Minibinder designs against TsaE

The target is the tRNA threonylcarbamoyladenosine biosynthesis protein TsaE from Sphingomonadales.

Target sequence: MKEKRFTIIDEAAMHDFGAQLAGALKPGDWVAINGPLGAGKTVLCKAVIRHFGYTGEVSSPSYALVHHYDGAEMDFPIVHADLYRLSNIEDLEELGLDDGRDDCITLVEWAEKSGDYFGDADFELTVIPYGEGQRTVILLQRN

Starting binder: MSAEELLRELQDLIVEILFSNDFELLFKALKIIEESQKKGRKAGKSDEEILEEIVEKIEELISQ

Backbone model:
């Protein structure tokens, strides 16, 4: 496992970081995205989704817990889950996130609420806000 | 400690928590960061003061 740390000076830098991360992702990968409320986790997810060709609206899946992104321009779908409002683990199982998991990239905000449901993340990011719009991103990558 | 040094210490604490695979501990640490930043900014605290508080609380959390 490799650990790396990145300084992200603004939102444009977060978009650039997300595009770099996406370049390392493949179908079957899942990405845990940790961080406090307002840290920019959804901005990061949007950058990944956009990198793979999605041109529509991207928003946090707060009430639905899960959004699916696909289109004719994309080679595979991206699943974006936000577990902030998850009440219990049984609700997570009902979302069907394991179905077809090998065929998509899965991005999970607030993944710590799922316990070990997803298994070890291929990439685990923790976003720590600081100062006037700066972030640290701590990246753990499994080999 | 400068703000830069405090930020490095916070990062090291979070990495320690991440390697423990204790998901409840991680959630508590992230809540500390969120709450202290929100309250500290409302109170007009400096970034350094907010980071000091966060580091202290997370160190205490880990020691329990």
């Amino acid at each position: 496992m490799k650990e790396k740390r990145f300084t992200i000076i603004d939102e444009a830098a977060m978009h650039d970081f997300g595009a770099q991360l996406a370049g390392a992702l493949k179908p079957g990968d899942w990405v845990a995205i940790n961080g406090p409320l307002g840290a920019g986790k959804t901005v990061l997810c949007k950058a990944v989704i956009r990198h793979f060709g999605y041109t529509g609206e991207v928003s946090s899946p707060s009430y639905a817990l899960v959004h699916h992104y696909d289109g004719a321009e994309m080679d595979f779908p991206i699943v974006h889950a936000d577990l902030y409002r998850l009440s219990n683990i049984e609700d997570l199982e009902e979302l069907g996130l394991d179905d077809g998991r090998d065929d998509c990239i899965t991005l999970v905000e607030w993944a710590e609420k799922s316990g070990d449901y997803f298994g070890d993340a291929d990439f685990e990011l923790t976003v720590i806000p600081y100062g006037e719009g700066q972030r640290t991103v701590i990246l753990l990558q499994r080999n | 400690m400068s703000a830069e040094e405090l930020l490095r210490e916070l990062q090291d604490l979070i990495v320690e928590i991440l390697f423990s695979n204790d998901f409840e501990l991680l959630f508590k640490a992230l809540k500390i960061i969120e709450e202290s930043q929100k309250k500290g900014r409302k109170a007009g605290k400096s970034d350094e003061e907010i980071l000091e508080e966060i580091v202290e609380k997370i160190e205490e959390l880990i020691s329990q």

All structures and binding outcomes here are computed predictions, and none comes from an assay.

1. When it comes to L18R/F23W, predicted binding to the target gets better than that of the starting binder. On binder helix 1, L18 rests against target L140, whereas R18 forms a salt bridge with target E124, despite the like charge of target R142 nearby. On helix 2, W23 keeps the phenylalanine's packing against target E112 and G115 and adds a hydrogen bond to D116. Both swaps plausibly help by giving an acidic side chain a partner, though their shares cannot be separated. This design becomes the parent.

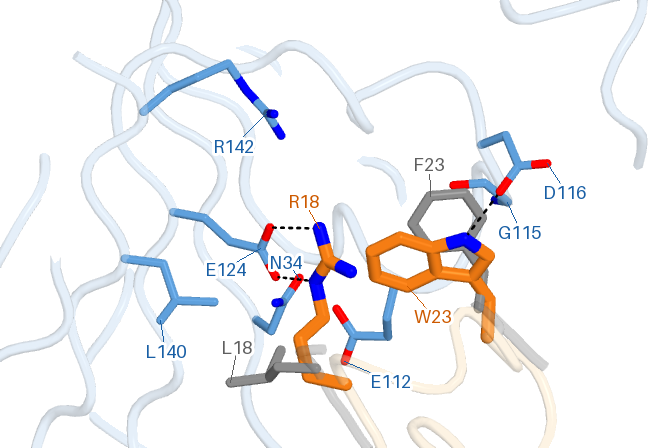
F23W and L18R near target E112, G115, D116, E124, L140 and R142, with old side chains gray, new ones orange and target residues blue. Each close-up shows one of several predicted models, with close polar atoms joined by dashes; the discussion ignores those that don't recur across predictions.

2. If E24G/Q37A is applied to the parent, binding is expected to go down. Both sites are on helix 2. Alanine cannot make the hydrogen bond that Q37 gives to the backbone of target P129, and binder I33 also leaves that proline. Position 24 has no lasting target contact before or after, but glycine may loosen the helix, so either swap could be responsible.

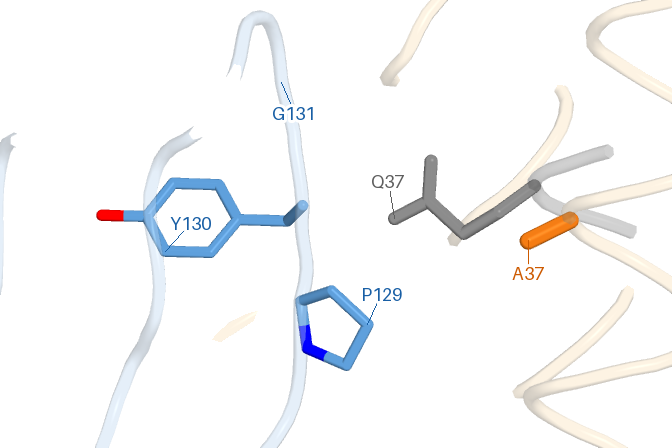
Q37A beside target P129, Y130 and G131.

3. Once E34F/Q37H is introduced, the modelled interaction persists essentially unaltered. On helix 2, F34 lies against target P36 and L37, just as the glutamate does. H37 gives up the backbone hydrogen bond and instead lies along target P129, Y130 and G131, so packing may make up for the bond. Neither swap is carried forward.

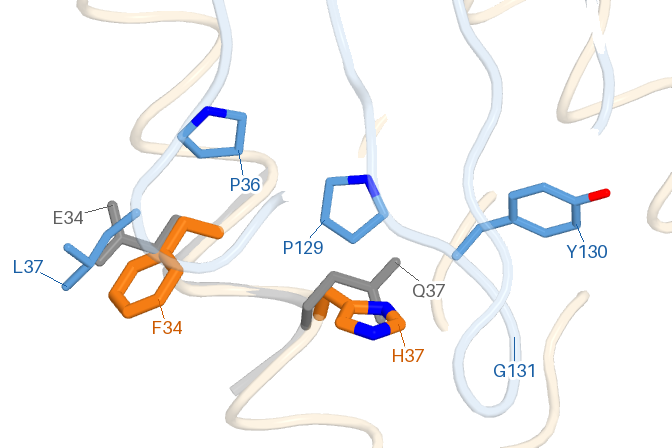
Q37H and E34F with target P36, L37, P129, Y130 and G131.

4. The predicted affinity of L7Q/Q37M, set against the parent, comes out about even. On helix 1, Q7 keeps the leucine's contact with target Y130 and adds a hydrogen bond to target Q134. M37 trades the backbone hydrogen bond for packing against target P129 and Y130, again suggesting that the bond is replaceable if the side chain still rests on this loop. The parent stays.

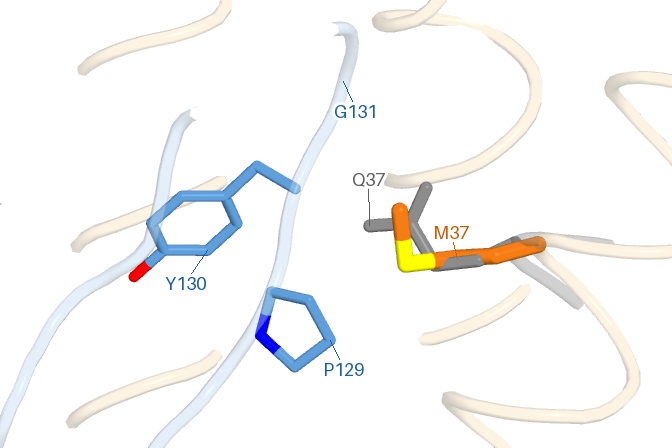
Q37M beside target P129, Y130 and G131.

5. After R18K/L30S/R41N, the binder is predicted to hold the target far more loosely than the parent does. K18 still touches target E124 and hydrogen-bonds to T126, but the salt bridge is gone. On helix 2, the small S30 only grazes target G35, P36 and E112, which leucine covers, and N41 loses the arginine's bond to the backbone of target G131. Binder W23 also loses its bond to target D116. Shorter reach at all three swapped sites is a plausible cause.

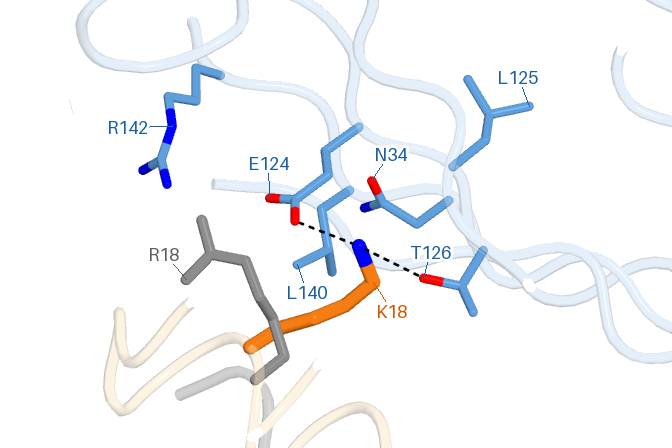
R18K among target E124, T126, L140 and R142.

6. Against the parent, Q11E/W23K likely loses on binding, according to the prediction. On helix 1, E11 keeps the glutamine's hydrogen bond to target T136 and forms a salt bridge with target R5, which looks favorable. K23, however, loses the tryptophan's hold on target D116, and binder I33 comes off target I128 and P129. The losses along helix 2 may outweigh the new charge pair.

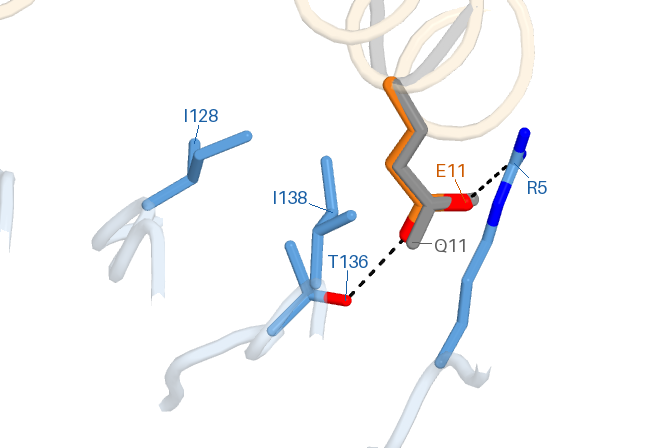
Q11E with target R5, I128, T136 and I138.

7. Now, with L7A/R8W/D47N, computed binding gets worse. A7 still touches target Y130. On helix 1, W8 settles against target R5, which R8 hardly reaches, and on helix 3, N47 gains a hydrogen bond to the backbone of target Y130. Although binder I33 leaves target I128, the contacts mostly show gains and do not readily explain the decline.

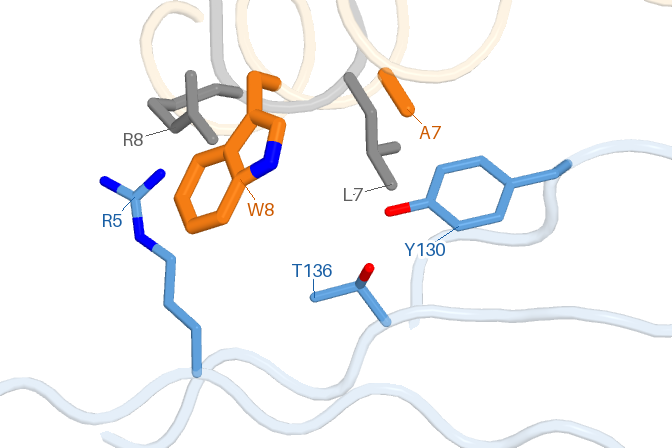
L7A and R8W near target R5, Y130 and T136.

8. If L7F/I33M is applied, predicted binding goes down. F7 spreads beyond the leucine's contact with target Y130 onto I128, P129 and T136. On helix 2, M33 leaves target I128 and P129, where isoleucine sits, for target P36, while binder L30 shifts from that proline to target W110. The extra bulk may rearrange the packing without improving the fit.

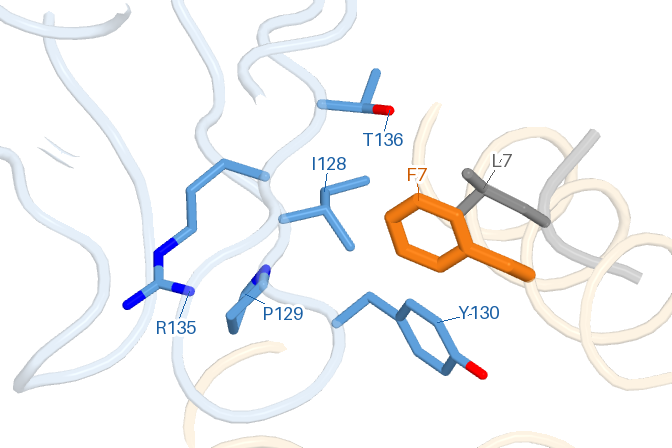
L7F against target I128, P129, Y130 and T136.

9. Once W23L/L26F is introduced, the predicted interaction remains about as strong as the parent's. L23 has none of the tryptophan's lasting contacts, and binder F27 lets go of target W110 and K113. One turn along helix 2, F26 rests on target N34 and T126, where leucine makes little contact. That new packing may offset the losses, so W23 appears replaceable in this setting. The parent is kept.

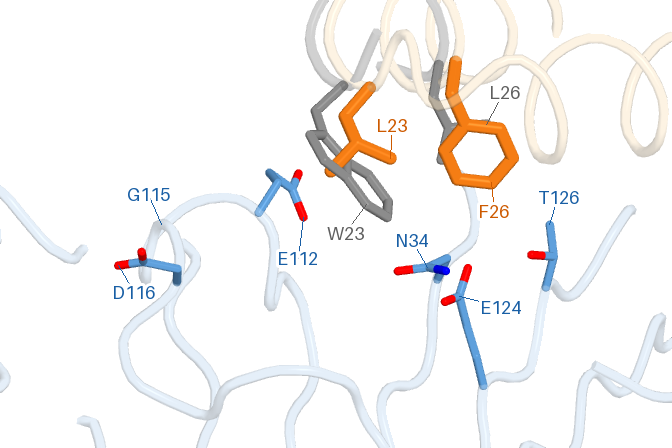
W23L and L26F with target N34, E112, G115, D116 and T126.

10. The computed affinity of Q11T/E34F/R41W comes out far behind the parent's. T11 keeps a hydrogen bond to target R5 but loses the one to T136. F34 touches only target L37, and W41 lies on target E132 without the arginine's bond to the G131 backbone. Since E34F is tolerated in design 3, suspicion falls more on the other two swaps, though neither is tested alone.

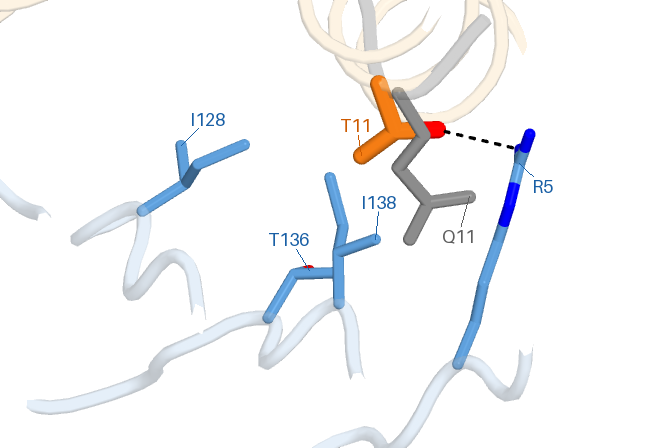
Q11T with target R5, I128, T136 and I138.

11. After F19E/Q37E/K42A, the modelled binder holds on more loosely than the parent does. On helix 1, E19 abandons the nonpolar contact that phenylalanine makes with target M1 and L140. E37 lacks the amide that lets glutamine donate a hydrogen bond to the backbone of target P129, and it only skims that loop. Position 42 on helix 2 has no stable contact either way, making the new glutamates the likelier causes.

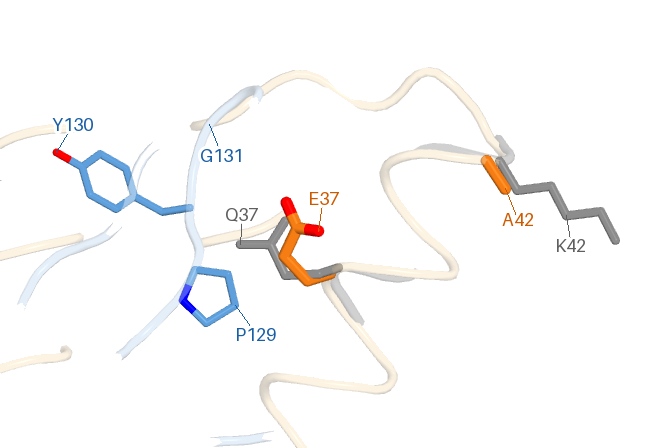
Q37E and K42A, shown with target P129, Y130 and G131.

12. Against the parent, R18E/I33K/R41I is predicted to lose heavily on binding. The variant cannot be placed reliably on the target, so any explanation rests on the parent's contacts. E18 would face the like charge of target E124, K33 would bring a charge to nonpolar target I128 and P129, and the I41 side chain could not hydrogen-bond to target G131.

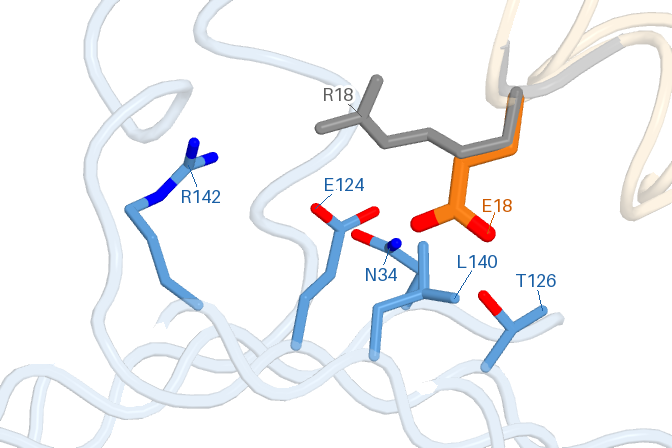
R18E laid onto the parent's pose, near target E124, T126, L140 and R142.

13. When it comes to L7V/R8D/R18Q, predicted binding gets much worse. V7 keeps contact with target Y130 and adds T136, while D8, like the arginine, only brushes target R5. Q18 hydrogen-bonds to target T126 but cannot form a salt bridge with E124, and binder W23 loses its bond to target D116. The same pattern accompanies K18 in design 5, which suggests that this site needs arginine's reach and shape as well as its charge.

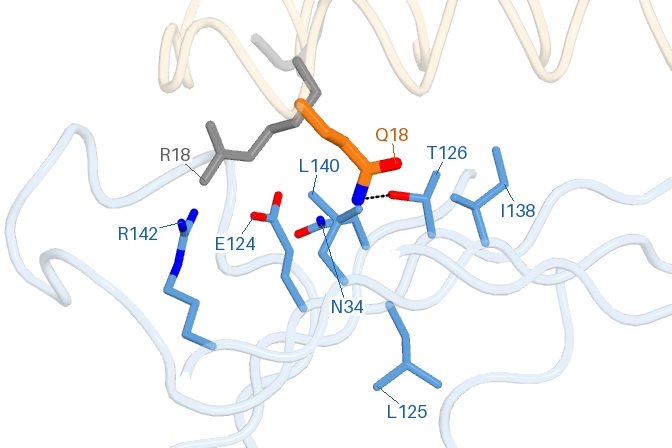
R18Q among target E124, T126, L140 and R142.

14. If L7H/Q11V/F27R is applied, binding is predicted to go up. H7 keeps the contact with target Y130, adds I128 and hydrogen-bonds to T136. V11 gives up the glutamine's hydrogen bonds but fits against target R5, T136 and I138, so the two swaps may be complementary, with histidine taking over the bond to T136. On helix 2, R27 loses the phenylalanine's contact with target W110, stays against E112 and K113, and bonds to the E112 backbone. Binder E4 also gains a backbone hydrogen bond with target Y130, and binder L10 meets target I128. No swap can be credited alone, and all three pass into the new parent.

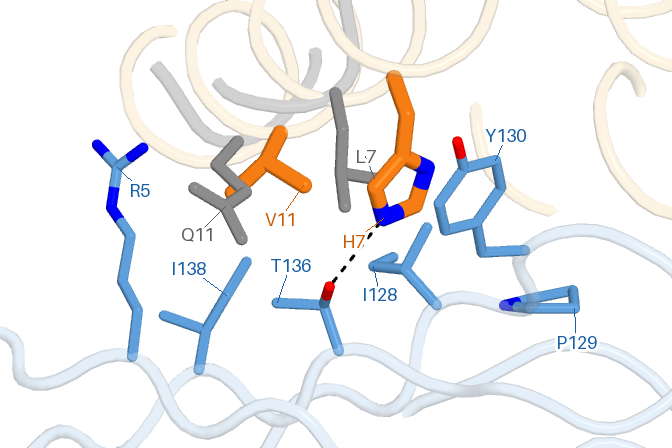
Q11V and L7H with target R5, I128, Y130, T136 and I138.

15. Once A3I/E4M/W23Q is introduced into this parent, the computed interaction weakens sharply. At the start of helix 1, I3 stays as marginal to target Y130 as the alanine, and M4 loses the backbone hydrogen bond to it. Q23 keeps target E112 but drops the tryptophan's contacts with G115 and D116. Binder R41 also releases target G131, so the decline may reflect loosening on both helices.

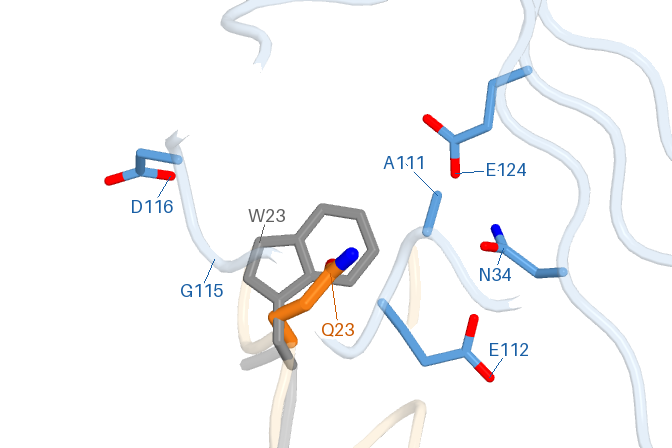
W23Q near target E112, G115 and D116.

16. The modelled affinity of H7L/W23K/R27E, set against the parent, comes out far behind. L7 touches only target Y130, and with valine now at binder position 11, neither site bonds to target T136. K23 exchanges the bond to target D116 for a salt bridge with E124. E27 loses the bond to the backbone of target E112 and brings a like charge to that glutamate. As in design 6, a new salt bridge seems unable to cover the losses.

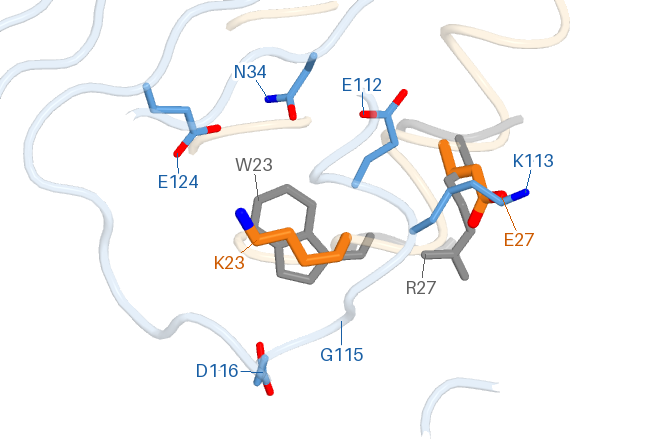
W23K and R27E with target E112, K113, G115, D116 and E124.

17. After A3D/V15L/L30Q, the binder is expected to hold the target much more loosely than the parent does. On helix 1, D3 gains contact with target Y130, but binder E4 loses its backbone bond there. L15 keeps the valine's contact with target I138 and loses target E3. Q30 stays on target G35, adds P36 and hydrogen-bonds to E112. Taken with S30 in design 5, this hints that a polar residue is a poor substitute for L30, though the accompanying swaps may contribute.

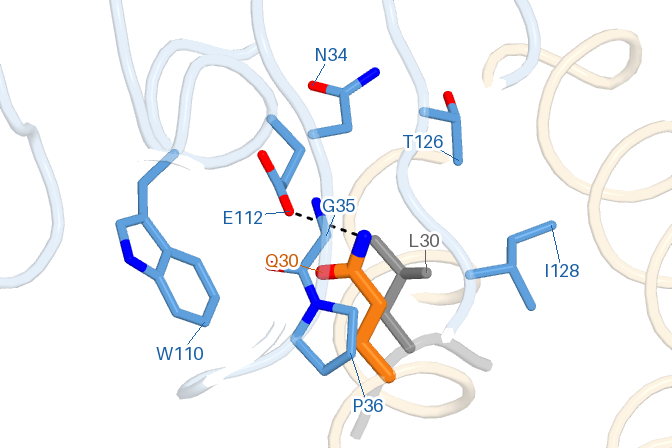
L30Q among target G35, P36, W110 and E112.

The best design overall is design 14, which carries L7H/Q11V/L18R/F23W/F27R. It is predicted to bind far better than the starting binder, and its interface is modelled with confidence.

Final binder: MSAEELHRELVDLIVEIRFSNDWELLRKALKIIEESQKKGRKAGKSDEEILEEIVEKIEELISQ

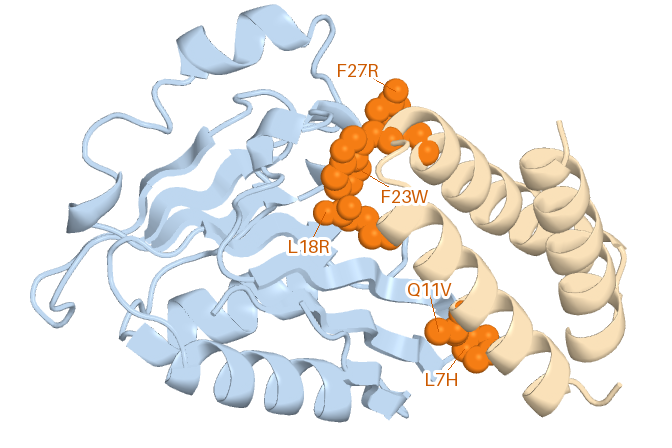
The whole final complex, with the target pale blue, the binder pale orange and side chains that differ from the start as orange spheres.

The predictions favor a binder whose first two helices cover the target's nonpolar strand surface and bond to the polar groups around it. Every design combines swaps, so preferences at single positions are inferences. On helix 1, they favor nonpolar L10, V11, I14, V15 and F19 over target I128, I138 and L140, with a hydrogen-bond partner for target T136, here H7. Binder D12, never varied, pairs with target R5. Arginine at binder position 18 pairs with target E124, and designs with lysine, glutamine or glutamate there all fall far behind.

On helix 2, the predictions favor W23 reaching target D116, although L23 together with F26 does about as well. They also favor R27 at the backbone of target E112, leucine at 30 over target G35, isoleucine at 33 on target I128 and P129, and R41 bonding to the backbone of target G131. Binder positions 34 and 37 look more forgiving, with phenylalanine tolerated at 34 and histidine or methionine at 37.

The predictions argue against polar residues at binder position 30, lysine or glutamine at 23, acids at 18, 19, 27 or 37, and replacing I33 or R41. An added salt bridge or aromatic contact does not reliably improve predicted binding when existing packing or hydrogen bonds are lost along with it.